# Nanobody designs against a retrovirus-related Pol polyprotein

The target was a retrovirus-related Pol polyprotein from Elysia marginata, possibly a single domain of it.

Target sequence: MSYFDPSKPTDIIVDASPCGLGAILTQKGHVICYGSRALTQVESRYSQTEREMLAVVYGVEKFYMYLYGSKFTVTTDHKPLLGIVNSSKPCSTRFERWRLRLMPYEFNLGYSPGKLS

Starting nanobody, numbered sequentially along the chain: QVQLVESGGGSVQAGGSLRLSCAASGQTSRIDAMGWFRQAPGKEREGVAALEVDSGNTYYADSVKGRFTVSLDNAKNTVYLQMNSLKPEDTALYYCAAKLFVLDDYGELEPEIYWGQGTQVTVSA

A model of the two together, with the target as the first chain:
């Protein structure tokens, strides 16, 4: 039985494929919980960068019950997202909607190349 | 589209036990997770315990680990919080919450959170 410890740093590792989104809730490298879902028909037509951003959105929203009121990190292997998430400049309407969905949460977006050690 | 009705709150002496219930009605088959939150006067609302419906994975705040147990009766769409070894610092208004992923106007899945009205728990020394 794995327990979430609110006093420990929390990281969500996210991933996207052409057909689905994945997210792993971790603390100090230990897996607490895992989520995945298929893309909707509309979402399946999004670009790779859009799907990777949507994976960030999914991971945060999937683990809301664990994360309520806390600060955490999200880790992606898709480096262009750092520019999109951290920019104050307007971007596509779709990215702006997703930035608004993420606004209630306090987190840092990090990048790790697609290697899991 | 989900209604949550809490019950089981009340007053108890330190060391006592209470069992909270939260019955869900409406589109309950789409519930992704259910949980309990609490808010004491002058404090921010905090998460207490939660359960992922599909996996059965549970979460507990550090302050309640080993004393509180969250469980789900799928047949009744009811989540329970068994609170044992209660302390005065557990005094708070306890809220049930349910999270669903629903299709939005853009064809994307988006979470909706439904909250109960809250039930008071008071623990006297």
């Amino acid at each position: 039985m794995s327990y979430f410890d609110p006093s420990k740093p929390t990281d969500i590792i996210v991933d996207a494929s052409p057909c689905g989104l994945g997210a792993i809730l971790t603390q100090k490298g230990h897996v607490i919980c895992y989520g995945s879902r298929a893309l909707t028909q509309v979402e399946s037509r999004y670009s790779q960068t859009e799907r990777e951003m949507l994976a960030v959105v999914y991971g945060v929203e999937k683990f809301y019950m664990y994360l309520y009121g806390s600060k955490f990190t999200v880790t992606t292997d898709h480096k262009p997202l750092l520019g999109i998430v951290n920019s104050s400049k307007p971007c596509s309407t779709r990215f702006e909607r997703w930035r608004l969905r993420l606004m209630p949460y306090e987190f840092n977006l990090g990048y790790s190349p697609g290697k899991l050690s | 589209q989900v209604q949550l009705v809490e019950s089981g709150g009340g007053s108890v002496q330190a060391g006592g036990s209470l069992r909270l219930s939260c019955a869900a009605s409406g589109q309950t088959s789409r519930i992704d997770a259910m949980g309990w939150f609490r808010q004491a006067p002058g404090k921010e609302r905090e998460g207490v315990a939660a359960l992922e419906v599909d996996s059965g994975n549970t979460y507990y705040a550090d302050s309640v680990k080993g004393r509180f147990t969250v469980s789900l009766d799928n047949a009744k769409n009811t989540v329970y919080l068994q609170m044992n070894s209660l302390k005065p610092e557990d005094t708070a208004l306890y809220y049930c919450a349910a999270k669903l992923f629903v299709l939005d106007d853009y064809g994307e899945l988006e979470p909706e959170i439904y909250w109960g009205q809250g039930t008071q728990v008071t623990v006297s020394a």

All structures and binding changes were computational predictions, not laboratory measurements.

## CDR1 and the CDR3 loop

The first design made the substitution M34Y in CDR1 and was predicted to outperform the starting nanobody. Methionine and tyrosine alike only grazed the target's Met65, while the binder's Lys99 gained a contact with the target's Tyr64. The larger ring may have helped position nearby residues, but its own contacts did not explain the gain. This design became the template, the basis for further substitutions.

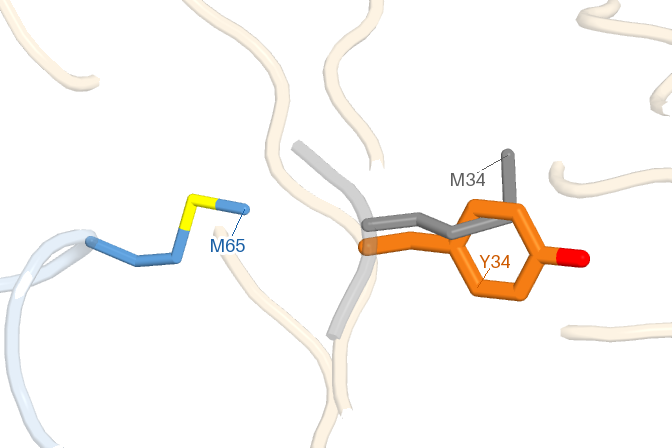
M34Y beside the target's Met65, with the old side chain in gray, the new one in orange and target residues in blue. The close-ups each come from a single predicted structure, whose polar contacts are dashed; only those that persist from model to model count as bonds in the text.

For D32S in CDR1 with L100A and P111A in CDR3, the predicted verdict was greatly reduced binding. In the template, the binder's Asp32 formed a salt bridge with the target's Lys62, Pro111 rested against the target's Glu61, and Leu100 had no steady partner. The variant could not be placed reliably on the target. Serine cannot supply the charge for that bridge, a plausible cost, though no substitution was tested alone.

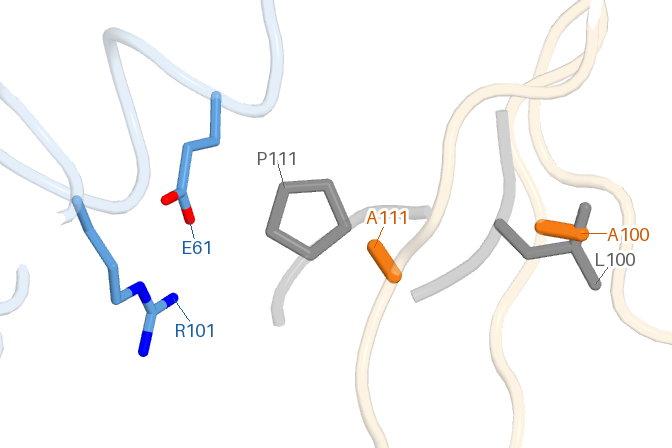
P111A and L100A laid onto the earlier design's pose, with the target's Glu61 and Arg101.

The binder with L109Y in CDR3 roughly matched the template in predicted binding. Like leucine, tyrosine lay against the target's Arg37 and Thr40 and kept the backbone hydrogen bonds to Glu43 and Arg101. Elsewhere, the binder's Phe101 lost contact with the target's Tyr58. Backbone bonds need no particular side chain, which may explain the tolerance. The template was kept.

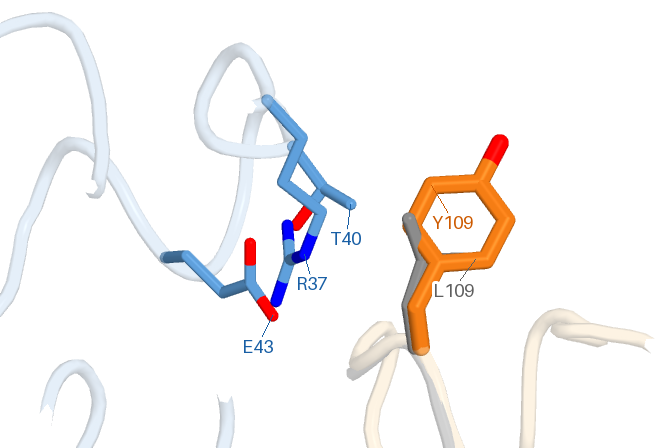
L109Y with the target's Arg37, Thr40 and Glu43.

Predicted binding was severely impaired in the design combining F101Y and G107K, both in CDR3. The binder's Phe101 had nestled against the target's Tyr58, Glu61 and Lys62, but tyrosine merely brushed them. Lys107 kept glycine's backbone hydrogen bond to the target's Thr40 and added contact with Val42, while the binder's Lys99 lost the target's Tyr64. The extra hydroxyl may have fitted poorly, or replacing glycine may have strained the loop.

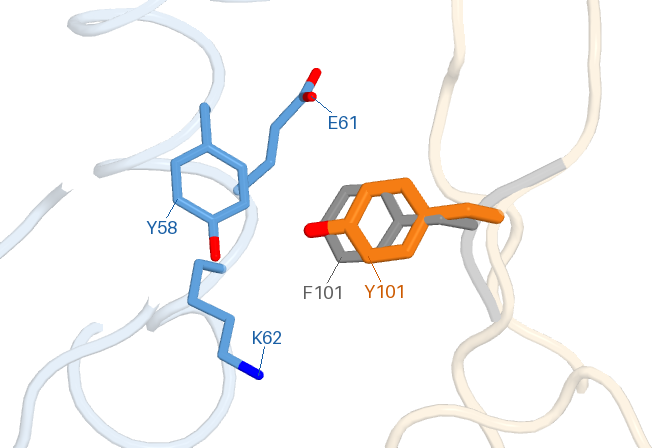
F101Y with the target's Tyr58, Glu61 and Lys62.

## CDR2 and the flanks of CDR3

N57M in CDR2 with A97E at the base of CDR3 was expected to make binding weaker. Asn57 had only skimmed the target's Met1 and Cys33, whereas methionine lay against Ile32, Cys33 and Tyr66. The binder's Glu97 hydrogen-bonded to the target's Tyr64, replacing alanine's faint contact with Met65. However, the binder's Phe37 lost the target's Tyr68, and Phe101 lost Tyr58. A charge near this hydrophobic patch may have cost more than the new contacts returned.

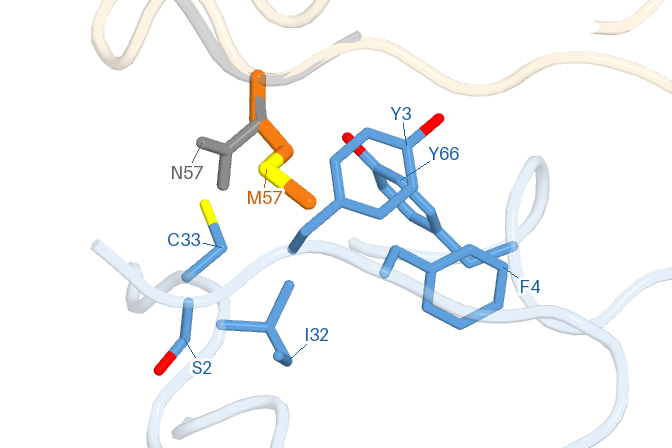
N57M, with the old binder laid onto the new pose, near the target's Ile32, Cys33 and Tyr66.

In a word, the prediction for N57P with P111L was better. Pro57 made no steady contact. The binder's Leu111 kept proline's contact with the target's Glu61, reached Tyr64 and added a backbone hydrogen bond to Glu61. Proline lacks an amide hydrogen, so replacing it plausibly freed the backbone to bond, though the two substitutions were not separated. The binder's Lys99 lost the target's Tyr64 and sat close to the like-charged Lys62. Both substitutions entered the template.

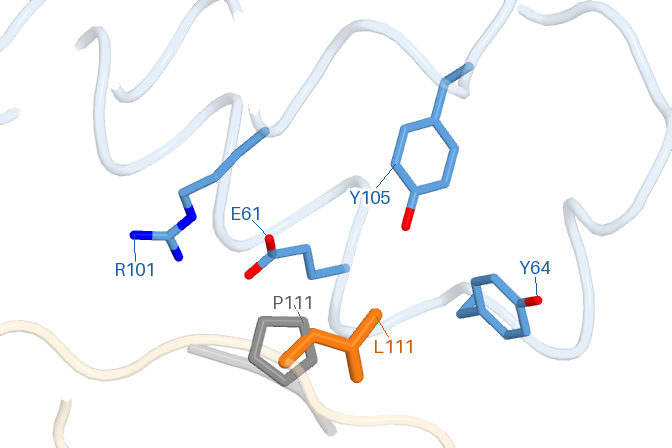
P111L with the target's Glu61, Tyr64, Arg101 and Tyr105.

With A98V, L109I and I113T in CDR3, the template was predicted to remain the better binder. Val98 lost alanine's marginal contact with the target's Met65, and Thr113 lost isoleucine's contact with Tyr64. Ile109 kept leucine's interactions and added a backbone hydrogen bond to the target's Arg37. The binder's Lys99 shifted its hydrogen bond from the target's Lys62 backbone to that of Glu61, Glu110 gained a salt bridge with Arg101, and Phe101 lost Tyr58. Placing a smaller, polar residue beside the Tyr64 ring was one possible cause of the decline.

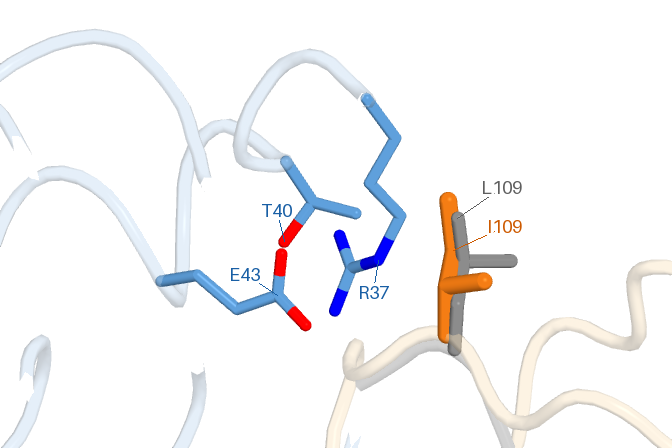
L109I with the target's Arg37, Thr40 and Glu43.

The computed verdict on Y34M, K99S and L111P was sharply reduced binding. Two of these undid earlier substitutions: Met34 still grazed the target's Met65, while Pro111 gave up the Glu61 hydrogen bond and the Tyr64 contact. Ser99 lost lysine's hydrogen bond to the target's Lys62 backbone, probably being too short to reach. The binder's framework also loosened, with Phe37 losing the target's Met65, and Arg45 and Trp115 losing Tyr68. The loss could not be assigned to one substitution.

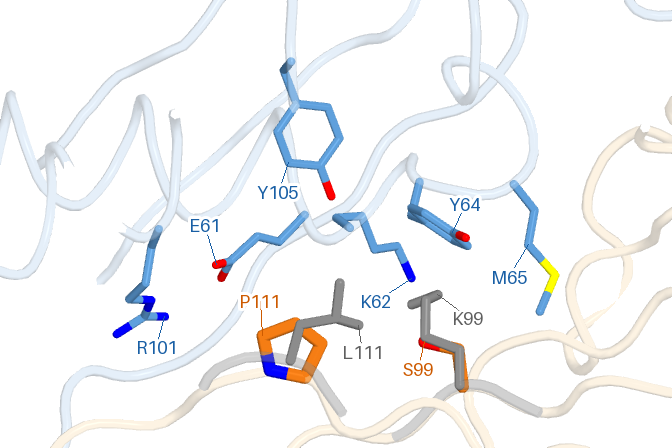
L111P and K99S with the target's Glu61, Lys62, Tyr64 and Met65.

The binder with Y34I, Y59S and A97S fell far short of the template in predicted binding. In CDR2, Tyr59 had covered the target's Phe4, Pro6 and Tyr66, and serine retained only Phe4 and Tyr66. Positions 34 and 97 stayed at the fringe of the target's Met65. The binder's Tyr60 lost the target's Tyr3 and Arg45 lost Tyr68, although Pro57 and Lys99 gained contacts. Removing a broad ring from an aromatic patch likely contributed, but so might losing Tyr34.

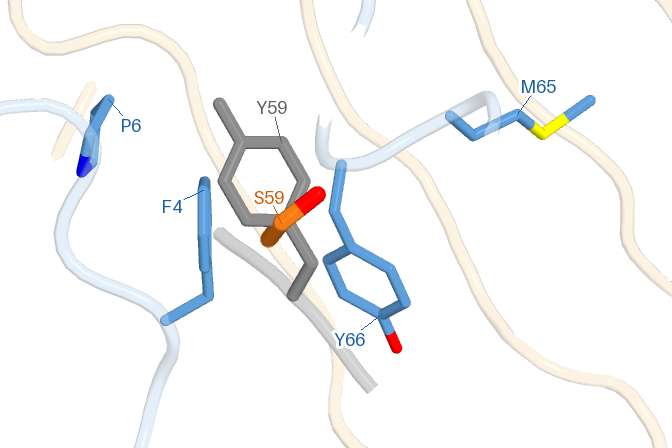
Y59S with the target's Phe4, Pro6, Met65 and Tyr66.

Predicted binding was improved in the design carrying G56S, L100E and I113V. Positions 56 and 100 had no steady target contact before or after. Val113 held the contact with the target's Tyr64, as isoleucine had and the similarly sized threonine had not, suggesting that nonpolar character mattered there. The binder's Lys99 gained contact with the target's Met65. The contacts did little to explain the improvement, and all three substitutions joined the template.

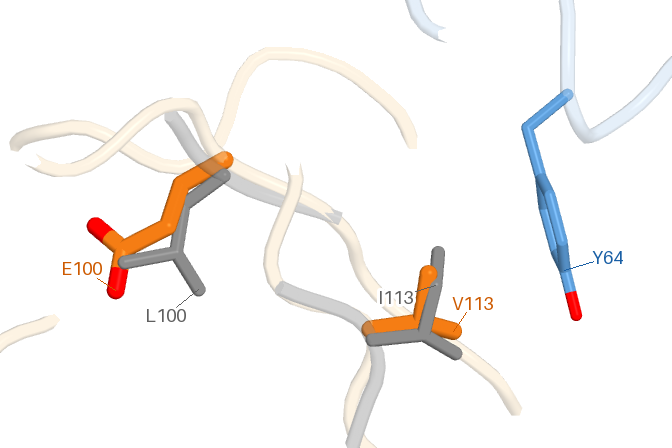
I113V and L100E with the target's Tyr64.

## CDR3 and its neighbors along the target's helices

There was reason to expect much weaker binding from T58P with K99Y. The binder's Thr58, in CDR2, had no steady partner, but Lys99 had hydrogen-bonded to the target's Lys62 backbone and lain along Lys62 and Met65. The variant had no dependable bound structure. A rigid ring may have been unable to mimic lysine's flexible chain and terminal amine, or proline may have distorted CDR2.

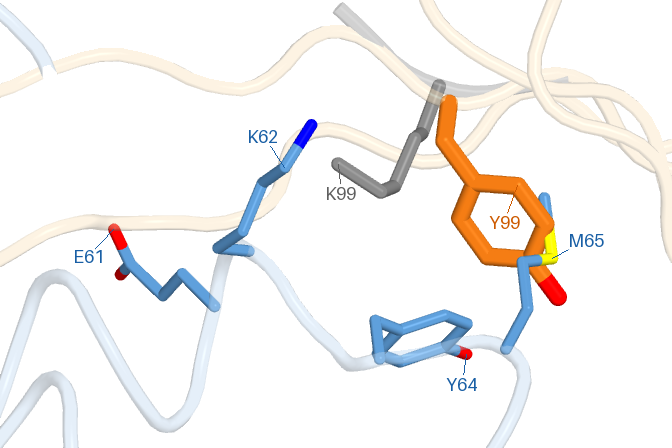
K99Y laid onto the earlier design's pose, with the target's Glu61, Lys62, Tyr64 and Met65.

Summed up briefly, G35A with Y106W and G107M was predicted to be far worse. In the template, Gly35 lay at the edge of the target's Met65, Tyr106 leaned on the target's Arg97, and Gly107 hydrogen-bonded through its backbone to Thr40. How the variant would dock was uncertain. Every substitution added bulk, and two removed glycines, so crowding or backbone strain was a reasonable suspicion.

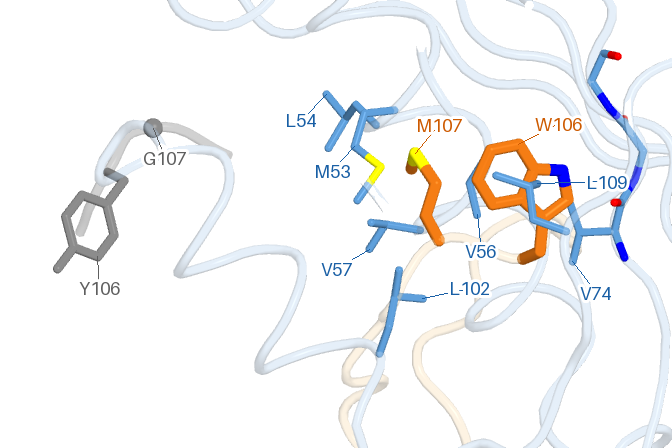
G107M and Y106W laid onto the earlier design's pose, with target residues including Met53, Leu54, Val56 and Val57.

With L103A in CDR3, the design was predicted to bind about as well as the template. Leucine had only brushed the target's Thr40, and alanine made no steady contact. The binder's Glu110 also lost its contact with the target's Arg101. Neither interaction appeared to carry much weight, and the template stayed as it was.

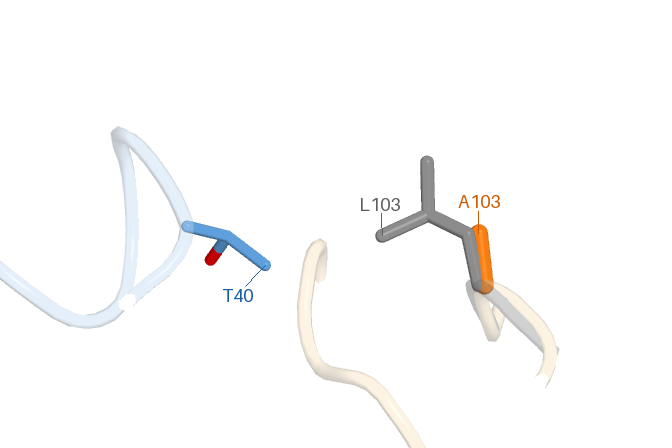
L103A beside the target's Thr40.

For Y59E, E108L and V113N, the modelled verdict was a steep drop in binding. The binder's Glu108 had formed salt bridges with the target's Arg97 and Arg101, hydrogen-bonded to Tyr46 and Trp98, and touched Glu43. Leucine could offer neither the charge nor those hydrogen bonds. The other substitutions put polar groups where Tyr59 had met the target's Phe4, Pro6 and Tyr66, and where Val113 had met Tyr64. No credible complex emerged, and any of the three could have been responsible.

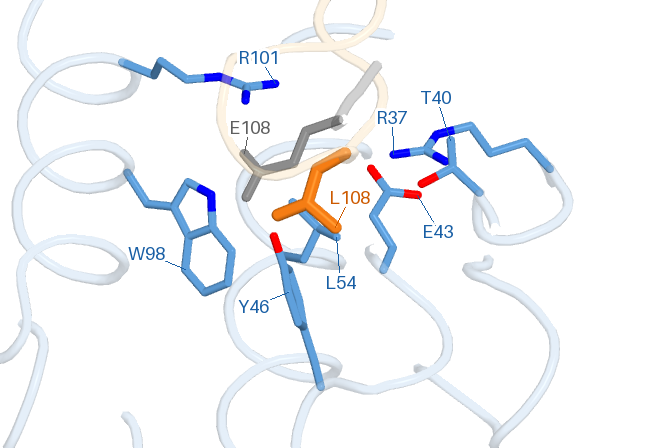
E108L laid onto the earlier design's pose, with target residues including Glu43, Tyr46, Trp98 and Arg101.

The binder with G35T and E108Y was predicted to underperform the template by a wide margin, and its placement was again unresolved. Tyrosine can hydrogen-bond, but it is bulky and cannot replace glutamate's salt bridges to the target's two arginines. Threonine also added bulk near the target's Met65. Both replacements of Glu108 thus pointed to a need for its charge, although each came with other substitutions.

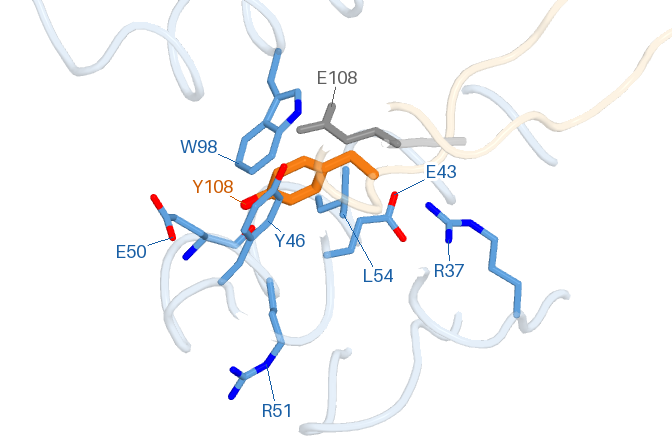
E108Y laid onto the earlier design's pose, with target residues including Glu43, Tyr46 and Trp98.

Predicted binding was essentially unchanged by L111K. Lysine preserved the backbone hydrogen bond to the target's Glu61 and the contacts with Glu61 and Tyr64. Elsewhere, the binder's Glu52 gained the target's Tyr66, Lys99 lost Met65, and Glu110 came near the like-charged Glu61. A free backbone amide and an aliphatic stretch, which leucine and lysine share, seemed sufficient. Leu111 stayed in the template.

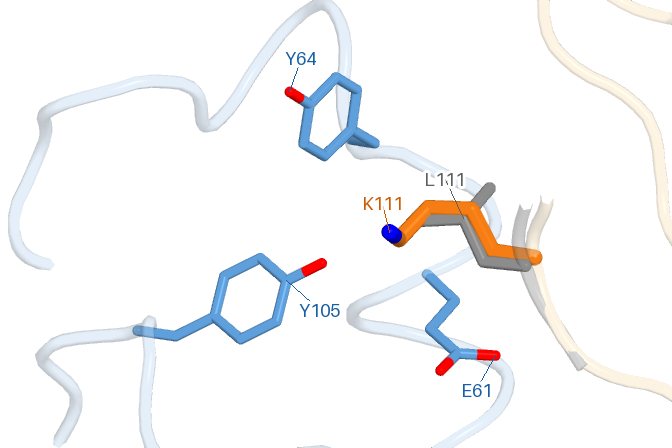
L111K with the target's Glu61, Tyr64 and Tyr105.

Y34N, F101G and Y106I together were expected to make binding far weaker. They removed three aromatic rings from the binder: Tyr34 near the target's Met65, Phe101 against Tyr58, Glu61 and Lys62, and Tyr106 against Arg97. The variant yielded no trustworthy binding arrangement. Glycine presumably left the Phe101 site empty, but the individual costs were unknown.

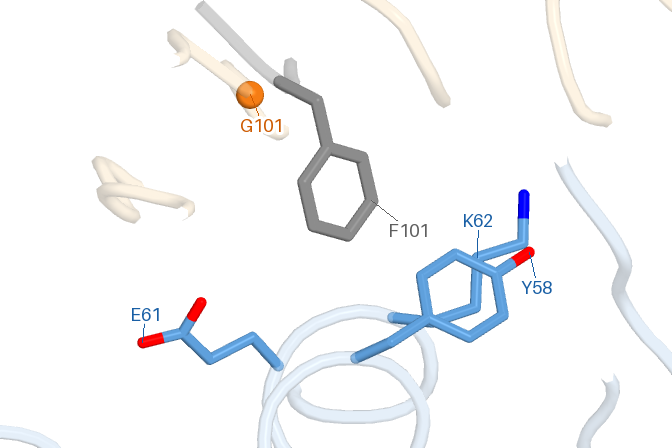
F101G with the target's Tyr58, Glu61 and Lys62.

## The whole interface

The best design carried M34Y, G56S, N57P, L100E, P111L and I113V. It was predicted to bind far better than the starting nanobody, with a confidently modelled interface.

Final sequence: QVQLVESGGGSVQAGGSLRLSCAASGQTSRIDAYGWFRQAPGKEREGVAALEVDSSPTYYADSVKGRFTVSLDNAKNTVYLQMNSLKPEDTALYYCAAKEFVLDDYGELELEVYWGQGTQVTVSA

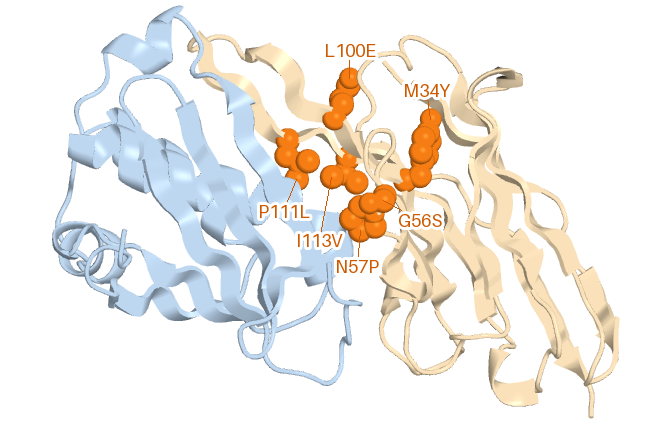
The final complex, with the target in pale blue, the binder in pale orange and side chains that differ from the start as orange spheres.

The predictions favored a binder that paired with the target's charges and covered its aromatic surface. The most connected residue was the binder's Glu108, an acid suited to the target's Arg97, Arg101, Tyr46 and Trp98. The binder's Asp32 and Glu52 bridged to the target's Lys62, while the long Lys99 reached that residue's backbone. Among the binder's rings, Tyr59 covered the target's Phe4, Pro6 and Tyr66, Phe101 met Tyr58, Glu61 and Lys62, and Tyr106 met Arg97. Framework residues Phe37, Arg45 and Trp115 gathered around the target's Tyr68.

The predictions also favored tyrosine at binder position 34, leucine or lysine at 111 with its backbone bonded to the target's Glu61, and a nonpolar residue at 113 against Tyr64. Position 103 tolerated alanine and 109 tolerated tyrosine, with no predicted benefit.

They disfavored designs that removed the charges at binder positions 32, 99 or 108, altered the rings at 59, 101 or 106, enlarged Gly35 or Gly107, or placed polar residues at 97 or 113. All of these warnings came from combined substitutions, so none was established for a single position.